The target was a bacterial molybdopterin oxidoreductase.

Target sequence: MNGQFTCVVCPTGCVVNAEWNETELLSTDHAQCKLSWDYVRGEIFDPRRTVTTTVRVDDGDLPLVSVKSDPPVPKRTVFEVMQHLSHVVVKAPVNIGDIVVTNVLDTGSNIVATKRIQRKV

Starting nanobody, numbered sequentially along its chain: QVQLVETGGGLVQAGGSLRLSCVASGGLSNTKFVGWFRQAPGKERDFVAGISLSSSITYYQDSVKGRFTISRDNAKNTVYLQMNSLKPEDTAVYYCKAVVEDEDDEDKDYQVWGRGTLVTVSS

The two are predicted to dock like this:
Amino acid sequence: MNGQFTCVVCPTGCVVNAEWNETELLSTDHAQCKLSWDYVRGEIFDPRRTVTTTVRVDDGDLPLVSVKSDPPVPKRTVFEVMQHLSHVVVKAPVNIGDIVVTNVLDTGSNIVATKRIQRKV
Amino acid sequence: QVQLVETGGGLVQAGGSLRLSCVASGGLSNTKFVGWFRQAPGKERDFVAGISLSSSITYYQDSVKGRFTISRDNAKNTVYLQMNSLKPEDTAVYYCKAVVEDEDDEDKDYQVWGRGTLVTVSS
Repeated sequence: MNGQFTCVVCPTGCVVNAEWNETELLSTDHAQCKLSWDYVRGEIFDPRRTVTTTVRVDDGDLPLVSVKSDPPVPKRTVFEVMQHLSHVVVKAPVNIGDIVVTNVLDTGSNIVATKRIQRKV
Repeated sequence: QVQLVETGGGLVQAGGSLRLSCVASGGLSNTKFVGWFRQAPGKERDFVAGISLSSSITYYQDSVKGRFTISRDNAKNTVYLQMNSLKPEDTAVYYCKAVVEDEDDEDKDYQVWGRGTLVTVSS
């Protein structure tokens, strides 16, 4: 397997060419830089993203609540998670930290509220 | 697009603390990595600390390990650099950088820099 990465420790953001197999990073153009190596290895074997968006609220004093994924979801799932959340409706009241979706799309991550929404009077 | 604004710089005595903030307008959804760099007068811009937003793994230059802590607040689209036990050698302009995945070309990243914030550590 081969791929290109941005060198995160370089101010110019050089391209790093890397080679890996199913279990380990074999080589990079920046092999002498431990931070660059560790970053590339982390991105190959555990690429994750925090999803931050809004979901619809039924019977709330506001129509939407902000949510996030916790922990981050796999990068490959981000688009599907966003699409799934566009159809989710949660019933007021909502408190900060409430789990809106448990184990979203089998990612091992929850979708949690980051804002309080009270019930409509 | 993503724009970065750094705050929290200033003058501090040696041994003191500062917290820098990097606020990302446009959000951090497609951002892979946020890093702090610093540039002292007459020196090159050097990596200080960073966080992978995909893995939450943090990275530190050896000279700041144990003194500086990077963290993020996803709800505020903000990355923080807590700087403790500051030394005169830490005097520099501190820059925030984001590495962002291009939505049109998932294999292509681009970089965004903030304008920088000055940190002066007096002895």

All structures and binding outcomes here were computed predictions, not measurements.

## Variant 1: S52N, S55Y, D109S, Q111L

Combining S52N and S55Y in CDR2 with D109S and Q111L in CDR3 gave a poorer predicted binder. In the parent sequence, S52 hydrogen-bonded to target E43, D109 to target T6, and Q111 to the backbone of target T12. Leucine's side chain cannot hydrogen-bond, but the variant could not be placed reliably, so the cause stayed unresolved.

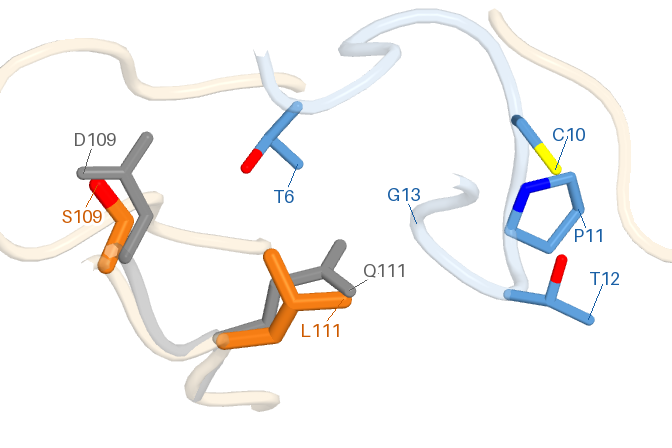
Q111L and D109S are overlaid on the earlier pose near target T6 and T12, with old side chains gray, new ones orange and target residues blue. These views use one predicted model apiece and draw its polar contacts as dashes; the text follows the consensus of the predictions, so the two can differ.

## Variant 2: T31Q, F33L

Predicted binding was weaker with T31Q and F33L in CDR1. T31 had no consistent partner, whereas F33 lay against target V8 and Y39. Losing the aromatic ring was a plausible cause, though the substitutions were not separated and the model found no dependable pose.

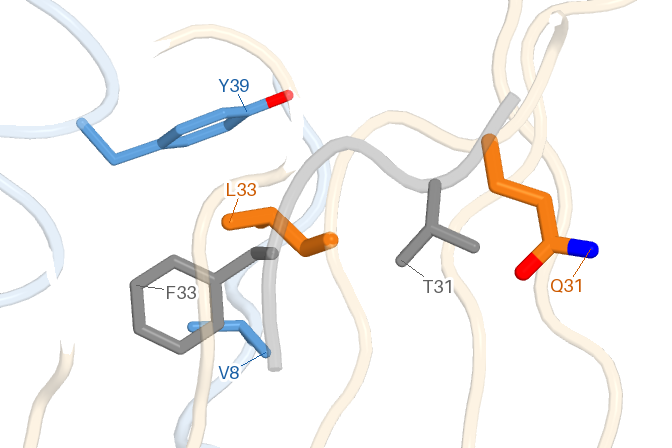
F33L and T31Q are shown with target V8 and Y39.

## Variant 3: S55K

S55K in CDR2 was predicted to stabilize the complex. Serine had only grazed target E43, D46 and R48. Lysine formed a salt bridge with target E43, hydrogen-bonded to the target backbone at G42 and D46, and rested against its D46 and R48.

A long, positive side chain apparently suited this acidic patch, even though binder S54 lost its hydrogen bond to target E43. Binder K32 also left the like-charged target R49, which may have helped. This variant became the parent sequence.

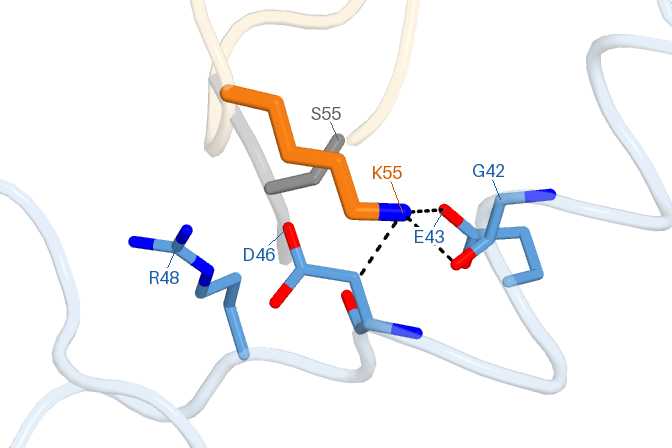
S55K is shown with target G42, E43, D46 and R48.

## Variant 4: E106D

E106D in CDR3 left predicted binding about the same. The shorter acid lost the salt bridge to target R49, and binder K55 lost its bond to the backbone of target G42. Neither contact seemed essential in this setting, and the parent sequence was kept.

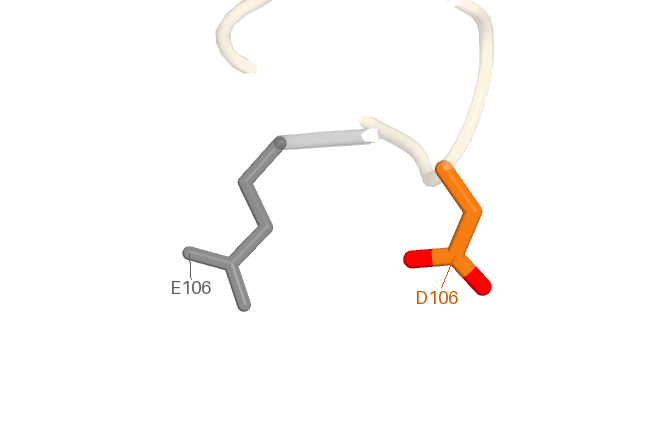
E106D is shown with the old binder overlaid on the new pose and no target residue close enough to draw.

## Variant 5: S54G, E106Y

With S54G in CDR2 and E106Y in CDR3, the nanobody was about as likely to bind, by the model. Glycine only brushed target R48 and P72, where serine had packed, and tyrosine found no lasting replacement for the salt bridge to target R49. The bond from binder K55 to target G42 again disappeared. These losses appeared tolerable, but neither substitution was kept.

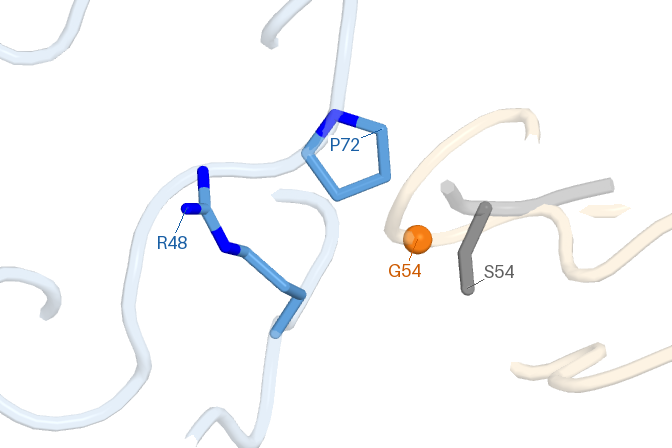
S54G is shown beside target R48 and P72.

## Variant 6: S29E, S54N

S29E in CDR1 and S54N in CDR2 together made a better predicted binder. Position 29, previously without a regular contact, now reached target T52. Where S54 had lain against target R48 and P72, asparagine kept the R48 contact and hydrogen-bonded to that residue's backbone. The extra reach of either side chain could have helped, and both entered the parent sequence.

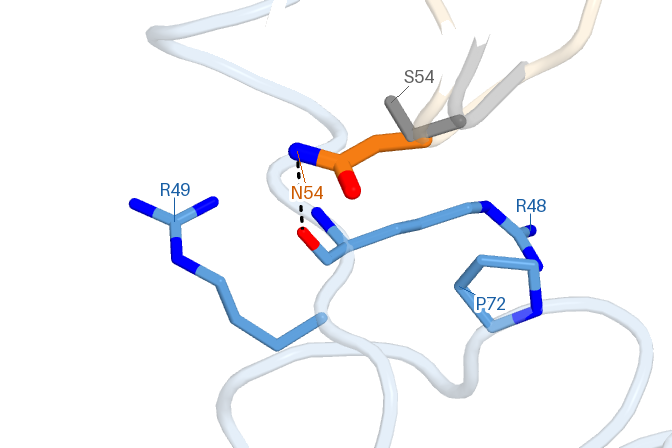
S54N is shown with target R48, R49 and P72.

## Variant 7: I57T

The CDR2 substitution I57T was predicted to leave the stability of the complex essentially unchanged. Neither isoleucine nor the smaller, polar threonine engaged the target consistently, which probably explained the indifference. The parent sequence kept I57.

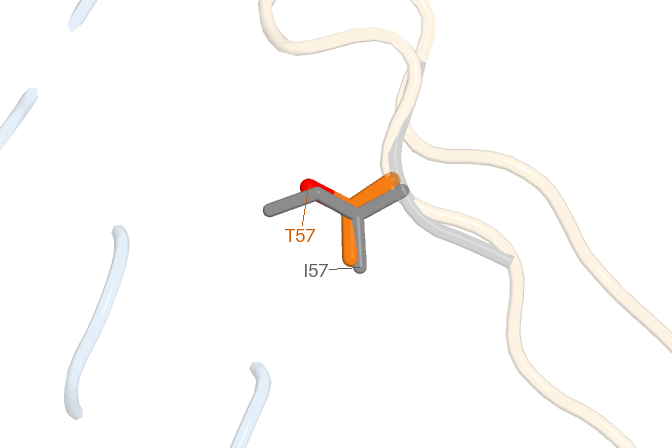
I57T is shown with no target residue in drawing range.

## Variant 8: Y110D

Y110D in CDR3 gave a comparable predicted binder and was not adopted. Exchanging an aromatic ring for a small acid is a large chemical change, but neither residue held a contact with the target.

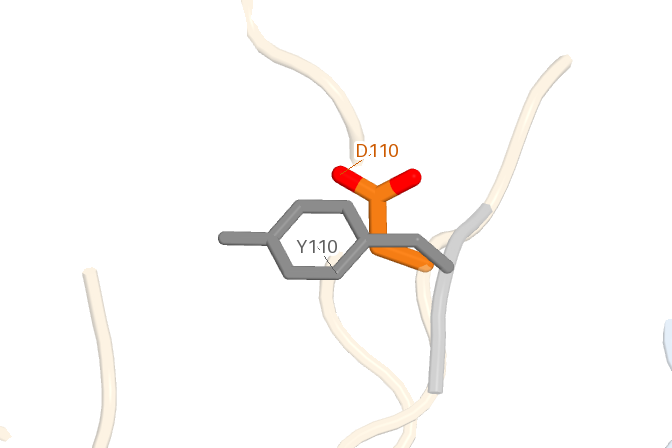
Y110D is shown with no target residue near enough to include.

## Variant 9: V99A

V99A in CDR3 was predicted to destabilize the complex. Valine had packed against target T6, while alanine merely skimmed target V8. Hydrogen bonds from binder D109 to target T6 and binder K55 to target G42 were also lost.

Binder K32 gained a salt bridge to target E43 and binder Q111 settled against target T6, evidently without making up the difference. Valine's branched bulk probably supported this part of the interface, and it was retained.

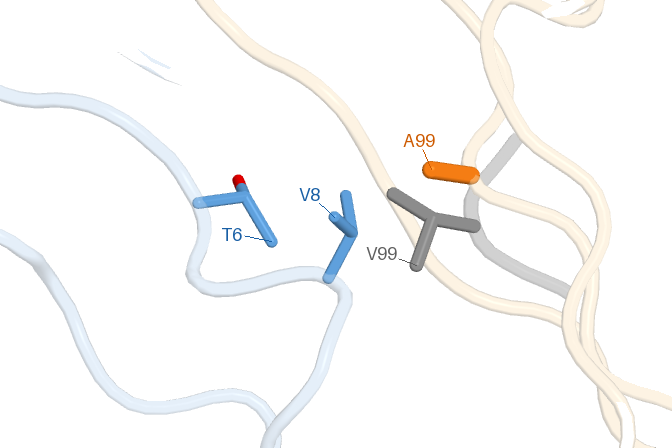
V99A is shown with target T6 and V8.

## Variant 10: K55T, I57T, Y59I, E101R

Predicted binding was far stronger with K55T, I57T and Y59I in CDR2 plus E101R in CDR3. T55 gave up lysine's salt bridge and backbone hydrogen bond and sat against target G42 and D46, while T57 now touched target D38. I59 kept tyrosine's contact with target L35 and exchanged target Y39 for V9, placing an aliphatic side chain on an aliphatic surface. R101 lay against target R49, replacing a salt bridge with a pairing of like charges.

Elsewhere, binder E29 reached target T50, binder S52 met target Y39, and binder N54 switched its hydrogen bond from target R48 to E43. Framework R45 and F47 lost contact with target P11 and L35, respectively.

Smaller side chains may have let CDR2 seat better, although I57T alone had made no difference. No single substitution could be credited, and the contacts did not explain why the like charges were tolerated. All four passed into the parent sequence.

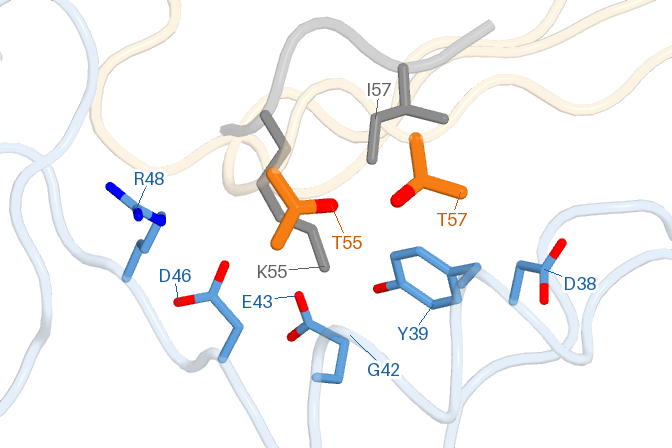
K55T and I57T are shown with target D38, G42, E43 and D46.

## Variant 11: E29I, T57E

E29I with T57E made the nanobody less likely to bind, by the model. Isoleucine still touched target T50 and T52 but lost glutamate's salt bridge to target K68. E57 only grazed target D38, where threonine had packed, and binder T55 came away from target G42 and D46. The lost charge pair or the new acid near target D38 could have been responsible, and the variant was dropped.

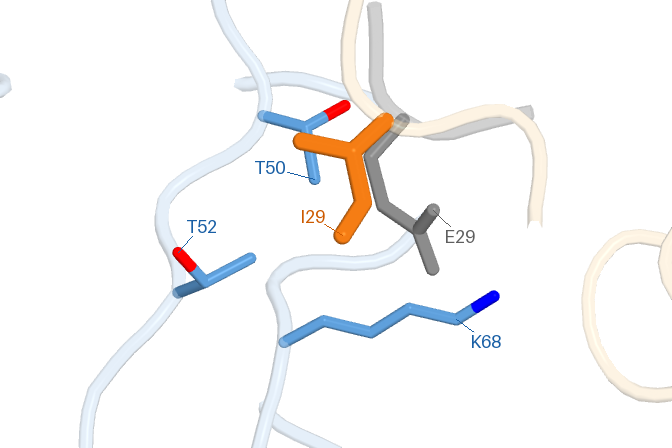
E29I is shown with target T50, T52 and K68.

## Variant 12: T55R, T57E, I59L, D109N

The combination of T55R, T57E, I59L and D109N was a poorer predicted binder. Arginine formed a salt bridge with target E43 and hydrogen bonds to the target backbone at Y39, G42 and D46, and N109 preserved the bond to target T6. However, E57 lost target D38, L59 lost target V9, and binder N54 lost its bond to target E43.

The rich contacts at position 55 may have been outweighed by a poorer fit along the rest of CDR2. The parent sequence stood.

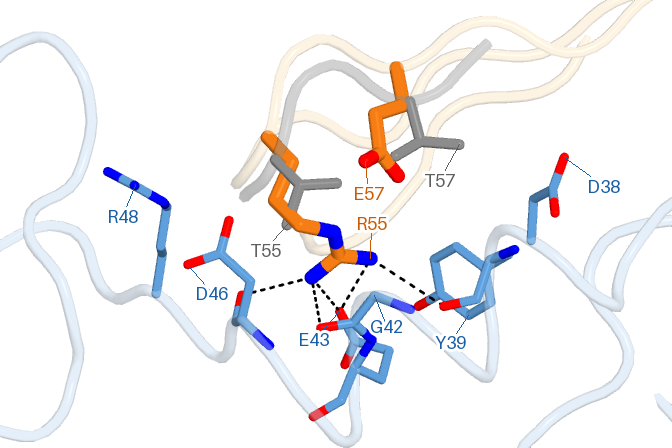
T55R and T57E are shown with target D38, Y39, G42, E43 and D46.

## Variant 13: E29T, K97V, R101F, D109N

Together, E29T, K97V, R101F and D109N were predicted to destabilize the complex severely. No reliable pose emerged, leaving only the old contacts as evidence. Threonine could not reproduce the salt bridge from E29 to target K68, nor could valine's side chain replace the hydrogen bond from K97 to the backbone of target C10. Both were plausible costs, but neither was isolated, and the set was discarded.

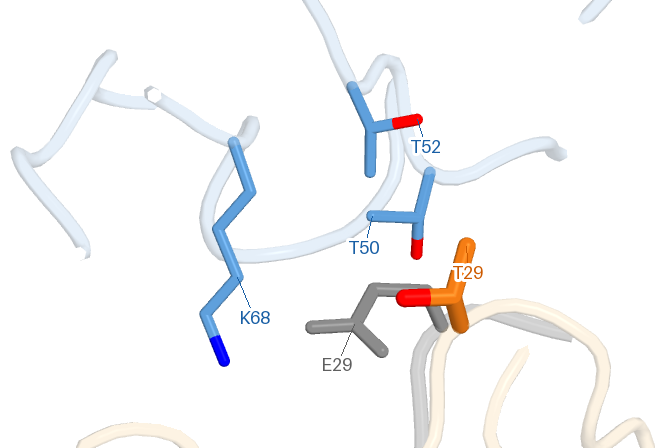
E29T is overlaid on the earlier pose beside target T50, T52 and K68.

## Variant 14: T55P

T55P alone weakened predicted binding. Proline lost threonine's contacts with target G42 and D46, and the neighboring binder N54 no longer hydrogen-bonded to target E43, which paired with binder K32 instead. Proline restricts the backbone and lacks an amide hydrogen, so it may have disturbed the CDR2 turn. T55 stayed.

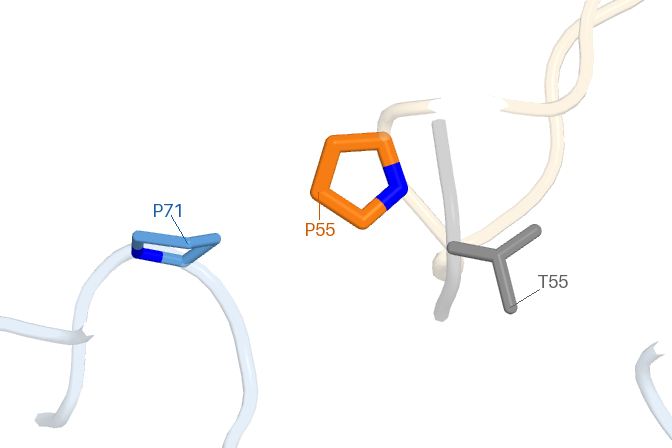
T55P is shown with target P71, with the old binder overlaid on the new pose.

## Variant 15: K32L, Q111Y

A far poorer predicted binder resulted from K32L in CDR1 and Q111Y in CDR3. Position 32 was only marginally in contact before and after. Tyrosine lay against target T6 and G13 and bonded to the target backbone at G13, where glutamine had bonded at T12. Binder T55 lost its packing with target D46, as did binder R101 with target R49.

The bulky ring may have shifted the nanobody, but these modest changes did not explain the size of the drop. Neither substitution was kept.

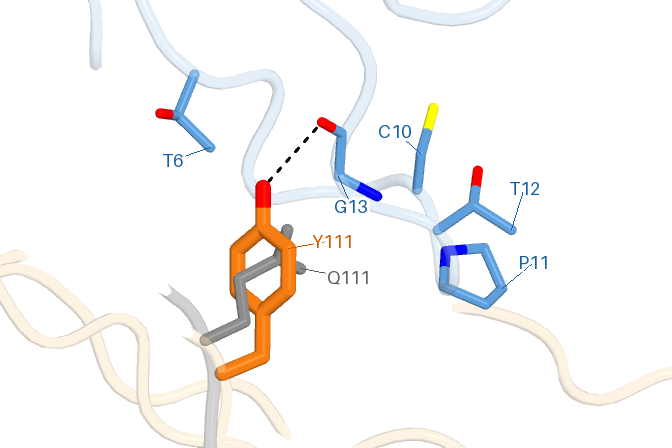
Q111Y is shown with target T6, T12 and G13.

## Variant 16: R101W, D109S

By the model, the CDR3 pair R101W and D109S made binding much less likely. Tryptophan still lay against target R49, and serine still hydrogen-bonded to target T6. The losses appeared elsewhere, between binder T55 and target G42 and between binder V99 and target T6. Removing the like-charge pairing thus brought no net benefit, perhaps because the large ring or the shorter serine displaced other contacts. The parent sequence was unchanged.

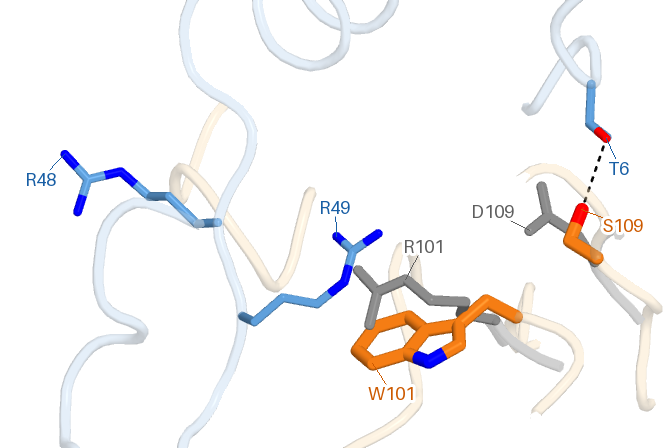
R101W and D109S are shown with target T6, R48 and R49.

## The resulting design

Variant 10 was the best overall, a far better predicted binder than the starting nanobody, with a confidently modeled interface. It differed from the start by S29E, S54N, S55T, I57T, Y59I and E101R.

Final sequence: QVQLVETGGGLVQAGGSLRLSCVASGGLENTKFVGWFRQAPGKERDFVAGISLNTSTTIYQDSVKGRFTISRDNAKNTVYLQMNSLKPEDTAVYYCKAVVRDEDDEDKDYQVWGRGTLVTVSS

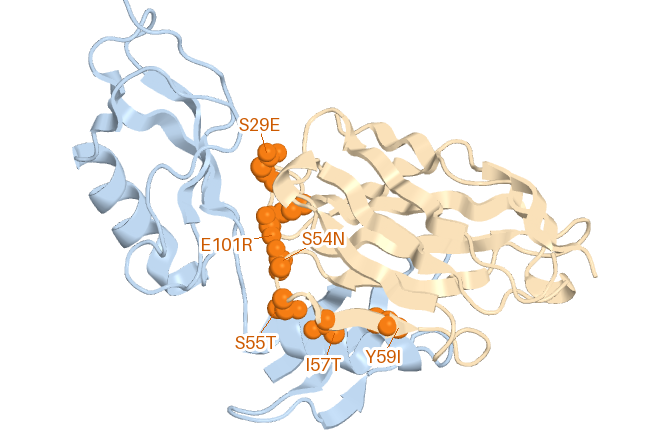
The whole final complex is shown with the target pale blue, the binder pale orange and the side chains that differ from the start as orange spheres.

## What the predictions favored

The predictions favored hydrophobic cover for the target stretch from T6 to P11, supplied by binder F33, F37, F47, I59, V99 and W113. Around it, the polar binder residues K97, D109 and Q111 hydrogen-bonded to target C10, T6 and T12, respectively. The framework residues were never varied, so their role rested on modeled contacts alone, as did that of binder N74 at target K68 and D70.

Along the target helix and loop from D38 to R48, the favored CDR2 was compact and polar, with S52, N54, T55 and T57. Lysine improved on serine at position 55, but the best combination did not need it. The binder's acids E29 and E106 met basic target residues, the first K68 and the second R49 and K75, although E106 had been replaceable in an earlier parent sequence. Position 101 did not need an acid.

The clearest things to avoid were alanine at binder position 99 and proline at 55, each tested alone. F33L, T57E, loss of E29 or K97, replacement of D109 or Q111, and aromatics at 101 appeared only in combinations with weaker predicted binding, so their individual costs remained uncertain.